Researcher: The target is the plasmid stabilization system protein ParE from Epilithonimonas, or possibly one domain of it: MEIEIVWTDRAEKGLFKTIEYLKSNWTKKEILRLEDNIHKFIERIKLQPSLYPKTIRFKHLHKGMVDENNYIVYKINPKKKQIVIINFRDGKQKSIY

The starting binder is a nanobody, numbered sequentially along its chain: DVQLQESGGGLVQAGGSLRLSCAASGSFSKALSSGWWRQAPGKEREFVARIMPAGVEDLADSVKGRFTISIDSAENTLALQMNRLKPEDTAVYYCFAYFGTEYWGQGTQVTVSS

The predicted pose of the binder on its target:
Amino acid sequence: MEIEIVWTDRAEKGLFKTIEYLKSNWTKKEILRLEDNIHKFIERIKLQPSLYPKTIRFKHLHKGMVDENNYIVYKINPKKKQIVIINFRDGKQKSIY
Amino acid sequence: DVQLQESGGGLVQAGGSLRLSCAASGSFSKALSSGWWRQAPGKEREFVARIMPAGVEDLADSVKGRFTISIDSAENTLALQMNRLKPEDTAVYYCFAYFGTEYWGQGTQVTVSS
């Protein structure tokens, strides 16, 4: 049985802003690479939900790097067989996790 | 749970055009990726085209300049406009959408005759 992935509005907005930045300042190649890395990240956590460490500030959240510059924060909802993508952020921003 | 349904396939002569449509129960504008794959008899399914957030498009080299992909947000449909069709484009065309889970349509047959 496959684990369901659910994106919060905050995570969707974070991803959208990153892609808009890449469209304005880089090439399509970087956007395609980002999408591929997100896909790989999601497939990894579906297979191993606890693969990435918990955040320092919020014990029920996990943080993993998608690439050198971006990370995903997510939580595991085992009873619903769900992983919730809480946020998508640039790693150079001040950490709040 | 997202359900996808293709339409617009058929028989067309080489050089002609077809427009495929895909209807979804979920919003295409919220998909991480959505698009089209195709499978010819005896071959593996191959990528055709996709749309990602902020309207970023990616097309296979074999269809660039001939095919166009778009989302109609008002109708919540994903379209593939196929121009200058070749016999090599003959395949079953599948709509897909990725929301962290892959969803696939049942496919629509496109046949391009010489």
């Amino acid at each position: 049985m496959e684990i369901e992935i659910v994106w919060t509005d905050r995570a969707e907005k974070g991803l959208f802003k990153t892609i808009e930045y890449l469209k304005s300042n880089w090439t399509k190649k970087e956007i395609l690479r980002l999408e591929d890395n997100i896909h790989k990240f999601i497939e990894r956590i579906k297979l191993q939900p606890s693969l990435y460490p918990k955040t320092i500030r919020f014990k029920h959240l996990h943080k993993g790097m998608v690439d050198e510059n971006n990370y995903i924060v997510y939580k595991i909802n085992p009873k619903k067989k769900q992983i919730v993508i809480i946020n998508f952020r640039d790693g150079k921003q001040k950490s709040i996790y | 749970d997202v359900q996808l349904q293709e339409s617009g396939g058929g028989l067309v002569q080489a050089g002609g055009s077809l427009r495929l449509s895909c209807a979804a129960s979920g919003s295409f504008s919220k998909a991480l990726s959505s698009g089209w794959w195709r499978q010819a008899p005896g071959k593996e399914r191959e990528f055709v085209a996709r749309i990602m957030p902020a309207g970023v498009e990616d097309l296979a080299d074999s269809v660039k300049g001939r095919f166009t992909i778009s989302i109609d947000s008002a109708e919540n449909t994903l379209a593939l406009q196929m121009n200058r069709l070749k016999p090599e484009d003959t395949a079953v065309y599948y709509c897909f959408a990725y929301f962290g889970t892959e969803y696939w349509g049942q496919g629509t047959q496109v046949t391009v005759s010489s």

Where does it sit?

Modeller: All structures and outcomes here are computed, not measured. The binder's CDR2 lies against a helical patch of the target that includes Phe16, Ile19, Lys28, Ile31, Leu32 and Glu35. CDR3 reaches the target's His39, Ile42, Glu43 and Lys46, beside the strand carrying Ile5 and Trp7. In CDR1, the binder's own Leu32 rests on that Trp7. Edited residues always belong to the binder, and their contact partners to the target.

Researcher: The first step is Phe99Met, in CDR3. Phe99 only grazes Ile5 and Trp7. What happens?

Modeller: Predicted affinity is about the same, so the starting design remains the current lead. Methionine still brushes Ile5, and the ring probably contributed little.

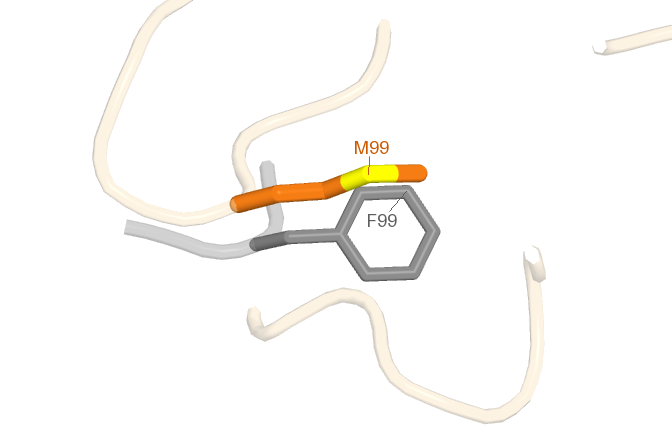
Phe99Met, with no target residue close enough to draw; close-ups show old side chains in gray, new ones in orange and target residues in blue. These views use one predicted model apiece and draw its polar contacts as dashes; the text counts only contacts that most of the models share.

Researcher: What about Met52Ser and Pro53Tyr in CDR2, with Thr101Asn in CDR3? Met52 lies against the target's Leu32 and Glu35, Pro53 against Ile19, and Thr101 skims Glu2 through Ile5 and Lys46.

Modeller: This ranks higher and becomes the current lead. Ser52 hydrogen-bonds to Glu35, Tyr53 covers Phe16 and Ile19, and Asn101 bonds to the Ile5 backbone, while neighbouring CDR2 contacts shift. An aromatic ring plausibly suits the hydrophobic helix face, and an amide the strand, but the credit is shared.

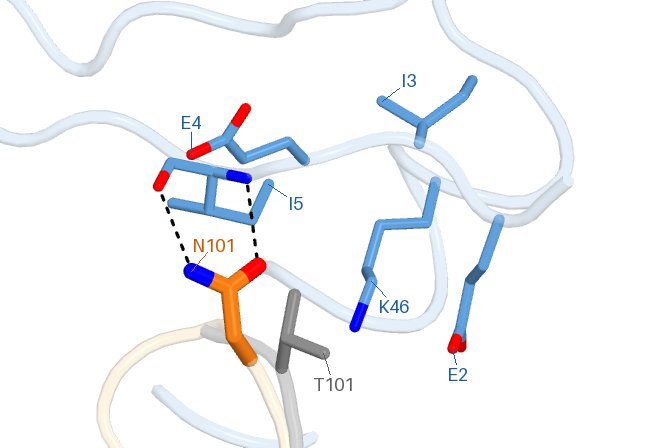
Thr101Asn beside the target's Glu2, Ile3, Glu4, Ile5 and Lys46.

Researcher: Ser52 bonds to Glu35, and the backbone of Gly100 to Lys46. How do Ser52Asp and Gly100Lys fare?

Modeller: They rank far lower, and no reliable binding arrangement emerges. Aspartate may repel Glu35, or lysine may not fit where glycine sat.

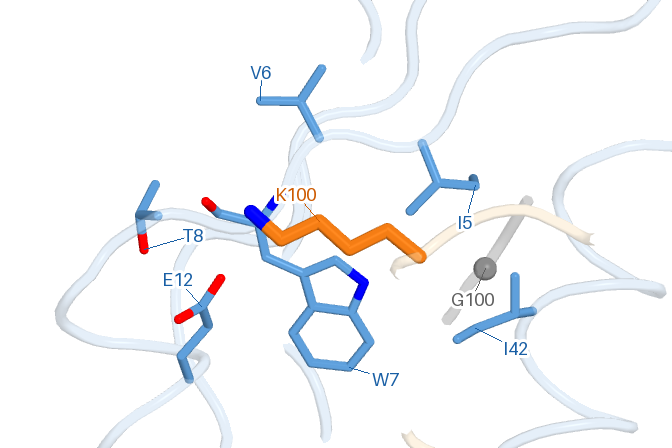
Gly100Lys overlaid on the earlier pose, near the target's Ile5, Trp7 and Ile42.

Researcher: Tyr98 rests on His39 and hydrogen-bonds to Glu43. What does Tyr98Phe do?

Modeller: It is expected to reduce affinity. The ring stays on His39, but the Glu43 bond goes, as does Gly100's bond to Lys46, despite a new salt bridge from the binder's Arg50 to Asp36. Only a hydroxyl is removed, so that group probably helps anchor CDR3.

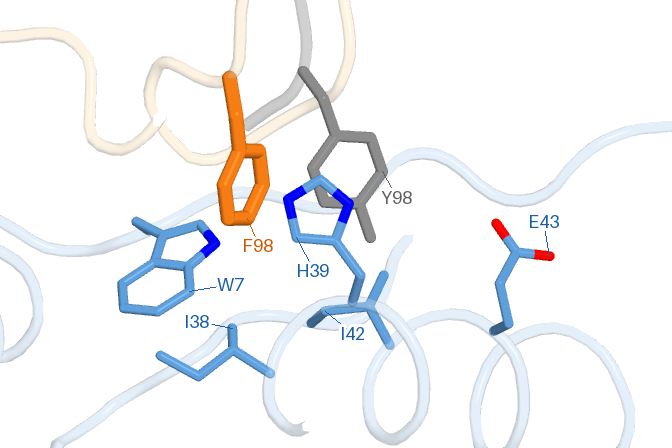
Tyr98Phe with the target's His39, Ile42 and Glu43.

Researcher: Take Leu32Asn, Phe99Met and Gly100Trp. In the current lead, the binder's Leu32 grazes Leu15, while the backbones of Phe99 and Gly100 bond to Trp7 and Lys46, respectively.

Modeller: Predicted affinity is lower. Trp100 keeps the Lys46 bond and contacts Ile5, Trp7, Ile38 and Ile42, but Asn32 and Met99 have no lasting partners. Asn101 trades the Ile5 backbone for Lys46, and the binder's Lys30 loses its salt bridge to Glu12. The added bulk may displace the loop, though three edits leave the cause open.

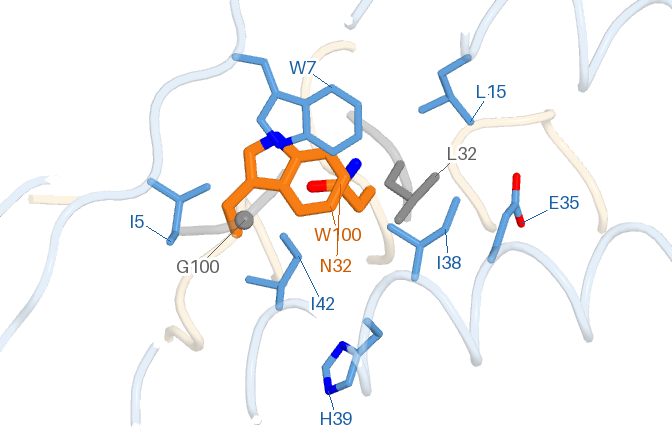
Gly100Trp and Leu32Asn near the target's Ile5, Trp7, Leu15 and Ile42.

Researcher: And Tyr53Phe, Val56Lys and Tyr98Leu? Tyr53 covers Phe16 and Ile19, Val56 meets the target's Lys28 and Leu32, and Tyr98 holds His39 and Glu43.

Modeller: The combination ranks much lower, leaving the binder's placement uncertain. Losing the Tyr98 hydroxyl is already unfavorable, and Lys56 would bring a positive charge near Lys28.

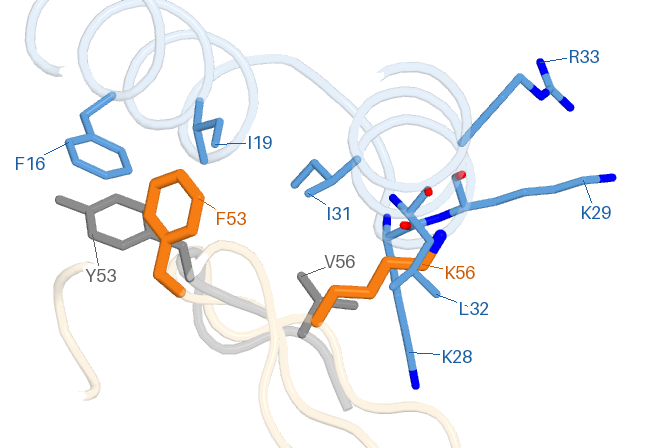
Tyr53Phe and Val56Lys overlaid on the earlier pose, with the target's Phe16, Ile19, Lys28 and Leu32.

Researcher: Ser52Gly removes the side chain that bonds to Glu35. What follows?

Modeller: Predicted affinity hardly moves, and the current lead stays. Glycine makes only faint contact with Glu35, which suggests the serine's hydrogen bond is dispensable.

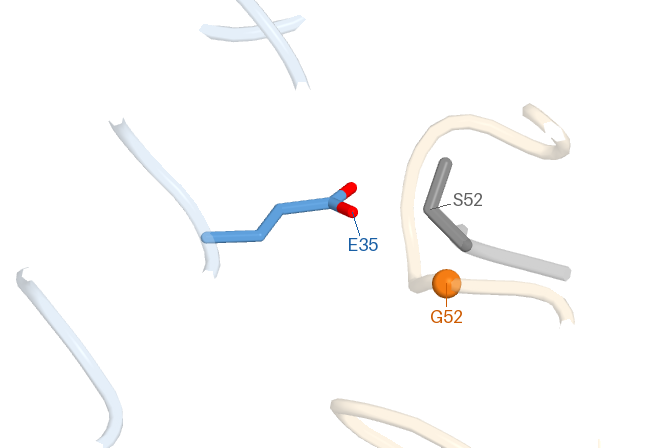
Ser52Gly next to the target's Glu35.

Researcher: Val56 sits against the target's Lys28 and Leu32. What comes of Val56Ile?

Modeller: It is predicted to stabilize the complex greatly and becomes the current lead. Isoleucine keeps both contacts and adds Ile31, so its extra carbon probably fills the hydrophobic patch better. Elsewhere, the binder's Lys30 settles against Glu12, and Asn101 against Glu4.

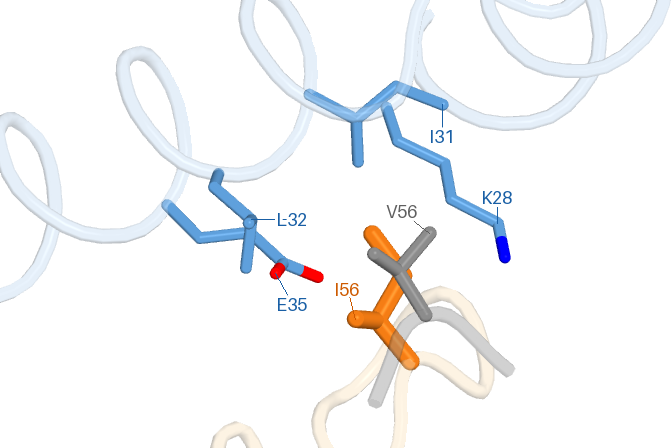
Val56Ile with the target's Lys28, Ile31, Leu32 and Glu35.

Researcher: Consider Leu32Phe, Tyr98Gln and Gly100Glu. The binder's Leu32 now lies on Trp7, Tyr98 on His39 and Glu43, and Gly100 bonds to Lys46.

Modeller: Predicted affinity is far lower, with no dependable pose. Glutamine gives up the ring on His39, and glutamate puts a charge near hydrophobic Ile5 and Ile42. Any of the three edits could contribute.

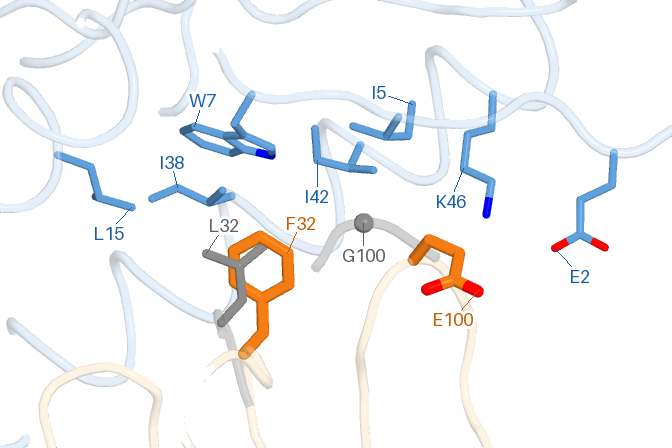
Leu32Phe and Gly100Glu near the target's Ile5, Trp7, Leu15 and Ile42.

Researcher: How about Tyr98Arg, Phe99Ser and Gly100Gln? These residues hydrogen-bond to Glu43, Trp7 and Lys46, respectively.

Modeller: They are expected to reduce affinity sharply, and the binder finds no convincing position. Changing three consecutive residues may disturb the loop shape those bonds depend on.

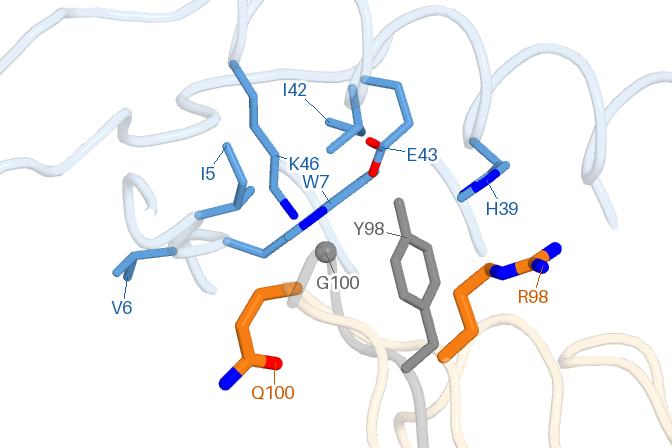
Gly100Gln and Tyr98Arg with the target's Trp7, His39, Glu43 and Lys46.

Researcher: What of Leu32Val, Tyr98Glu and Phe99Tyr? The binder's Leu32 and Phe99 both meet Trp7, and Tyr98 meets His39 and Glu43.

Modeller: This variant ranks far below the current lead, and its pose is unresolved. Glu98 would face another acid in Glu43, a plausible cause, though it isn't isolated.

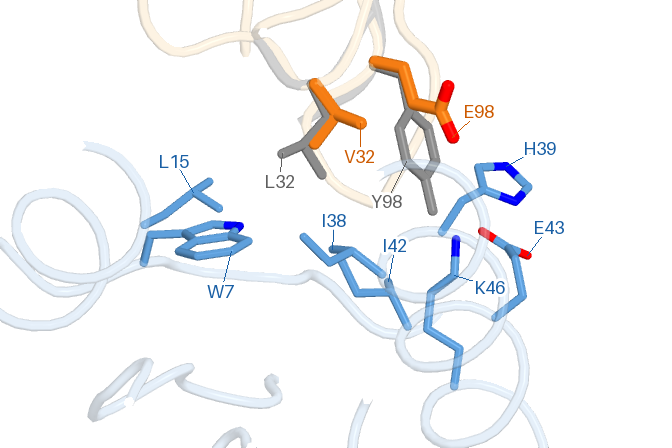
Leu32Val and Tyr98Glu overlaid on the earlier pose, near the target's Trp7, His39 and Glu43.

Researcher: Now pair Asp58Glu with Phe99Tyr. Asp58, in CDR2, has no stable partner, and Phe99 bonds to Trp7 through its backbone.

Modeller: The pair is expected to enhance affinity and is carried forward as the current lead. Glu58 also lacks a stable partner, and Tyr99 keeps the same bond, so the contacts don't explain the gain.

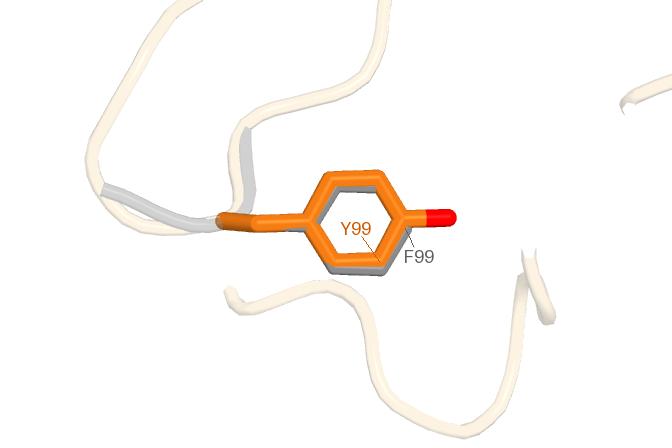
Phe99Tyr, with no target residue near enough to draw.

Researcher: Gly100 bonds to Lys46 through its backbone. What is the effect of Gly100Ala?

Modeller: It is predicted to destabilize the complex severely. Alanine keeps that bond and touches Ile5 and Ile42, but Tyr99 loses its bond to Trp7, and Asn101 its contact with Glu4. Even a methyl group seems to push the loop off the strand, or to restrict a backbone shape that glycine allows.

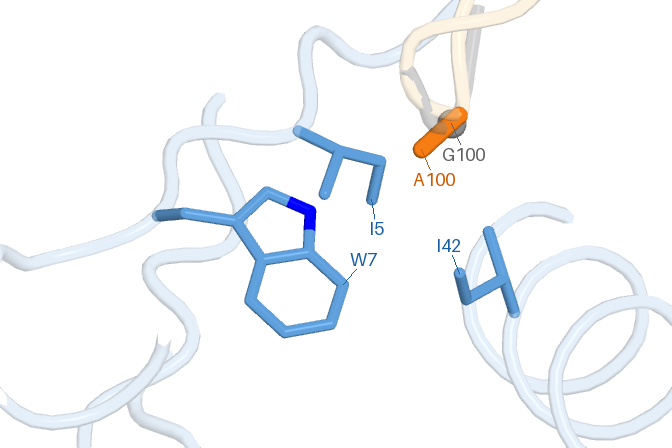
Gly100Ala with the target's Ile5, Trp7 and Ile42.

Researcher: Take Tyr53Arg, Ile56Val and Asn101Arg. Tyr53 now covers Leu15, Phe16 and Ile19, with a backbone bond to Glu35. Ile56 meets the target's Lys28, Ile31 and Leu32. Asn101 touches Glu4 and bonds to Glu2 and the Ile3 and Ile5 backbones.

Modeller: Predicted affinity is much lower, and no trustworthy pose results. Valine undoes an earlier gain, and the arginines may fit poorly on the hydrophobic helix and the strand.

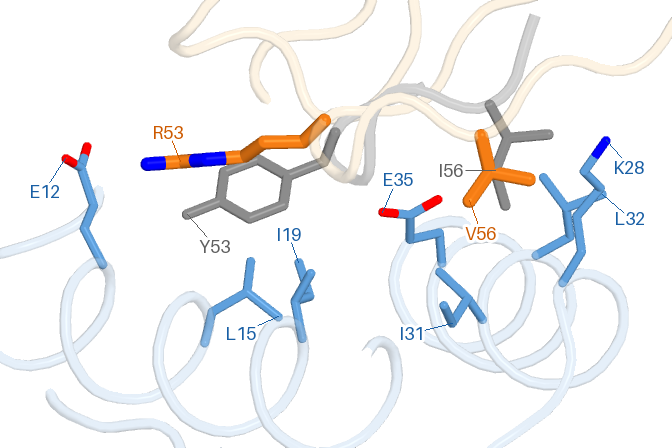
Tyr53Arg and Ile56Val near the target's Leu15, Ile19, Ile31 and Leu32.

Researcher: What about Asn101Phe alone, given those asparagine bonds to Glu2, Ile3 and Ile5?

Modeller: It ranks far lower. Phenylalanine only leans on Glu2. Its ring cannot replace the amide's hydrogen bonds, which likely fasten CDR3 to the strand.

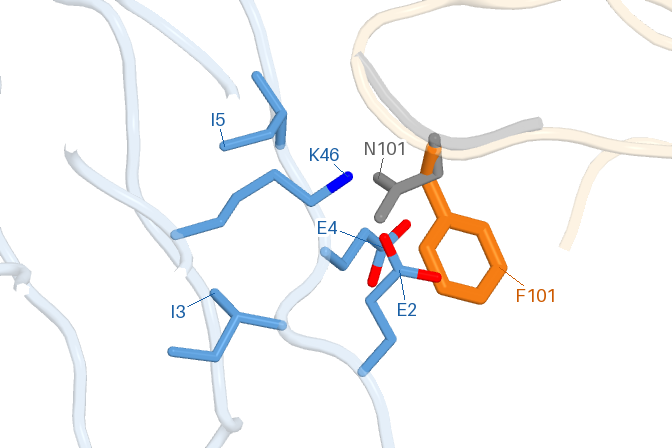
Asn101Phe beside the target's Glu2, Ile3, Glu4 and Ile5.

Researcher: And Tyr53Arg, Tyr98Asp and Asn101Thr? The old residues hold the Phe16 patch, the His39 and Glu43 pair, and the strand, respectively.

Modeller: A large drop in affinity is predicted. Arg53 forms a salt bridge with Glu12, but leaves Phe16, and the binder's Lys30 loses its own bridge to Glu12. Asp98 scarcely reaches His39, and Thr101 keeps only the Ile5 bond. The binder's Tyr103 gains a bond to Glu4, apparently too little to offset these losses.

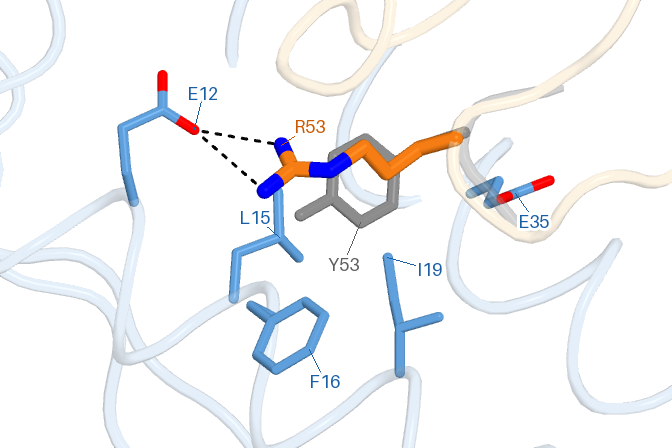
Tyr53Arg with the target's Glu12, Leu15, Phe16 and Ile19.

Researcher: Suppose Tyr53Arg comes with Tyr98Arg, replacing the rings on the Phe16 patch and on His39 and Glu43?

Modeller: That ranks much lower too. Arg53 again takes Glu12 from the binder's Lys30, and loses Leu15 and Phe16. Arg98 touches His39 but makes no bond to Glu43 despite its opposite charge. Charge seems a poor substitute for the tyrosines' fit, although the two effects can't be separated.

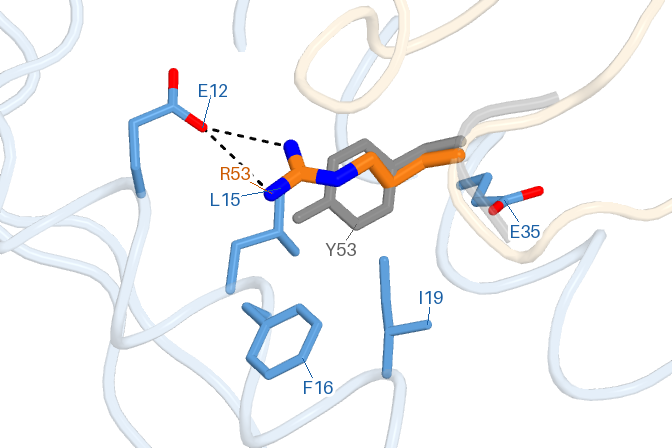
Tyr53Arg near the target's Glu12, Phe16, Ile19 and Glu35.

Researcher: Ser52 bonds to Glu35, and Ile56 rests on the target's Lys28, Ile31 and Leu32. How do Ser52Asp and Ile56Lys do?

Modeller: They are expected to reduce affinity greatly, with no clear placement for the binder. Each puts a charge near a like charge, Asp52 by Glu35 and Lys56 by Lys28, so repulsion is plausible.

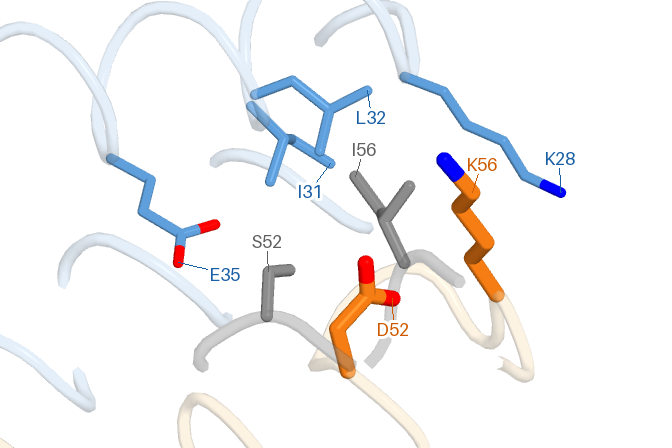
Ile56Lys and Ser52Asp with the target's Lys28, Ile31, Leu32 and Glu35.

Researcher: Which design is best overall?

Modeller: The one carrying Met52Ser, Pro53Tyr, Val56Ile, Asp58Glu, Phe99Tyr and Thr101Asn. It ranks far higher than the start, with a confidently predicted interface: DVQLQESGGGLVQAGGSLRLSCAASGSFSKALSSGWWRQAPGKEREFVARISYAGIEELADSVKGRFTISIDSAENTLALQMNRLKPEDTAVYYCFAYYGNEYWGQGTQVTVSS

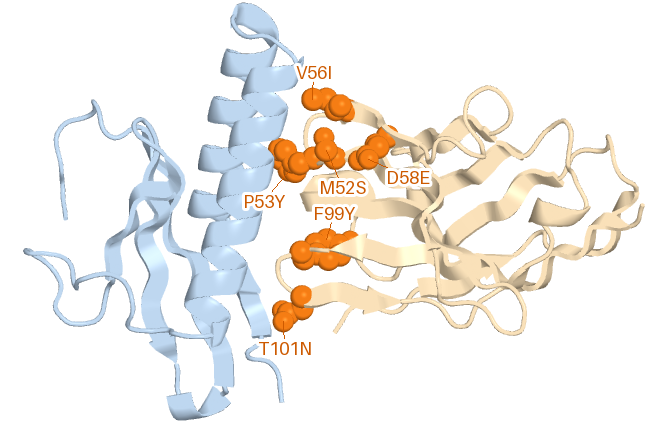
The whole final complex, with the target in pale blue, the binder in pale orange and the changed side chains as orange spheres.

Researcher: So what does this target want from a binder?

Modeller: The predictions favor hydrophobic packing from CDR2 and precise hydrogen bonding from CDR3. The clearest preferences are isoleucine at binder position 56 for the target's Ile31 and Leu32, tyrosine at 98 for His39 and Glu43, glycine at 100, and asparagine at 101 for the strand backbone. Tyrosine at 53, covering Leu15, Phe16 and Ile19, and leucine at 32, on Trp7, also appear suitable, though neither is edited alone. Position 52 accepts serine or glycine, and 99 contributes a backbone bond to Trp7 with phenylalanine or tyrosine.

The predictions argue against any side chain at 100, removing the hydroxyl at 98, or a hydrophobic ring at 101. Charges at 52, 53, 56 and 98 also look unfavorable, though that evidence comes only from combined edits.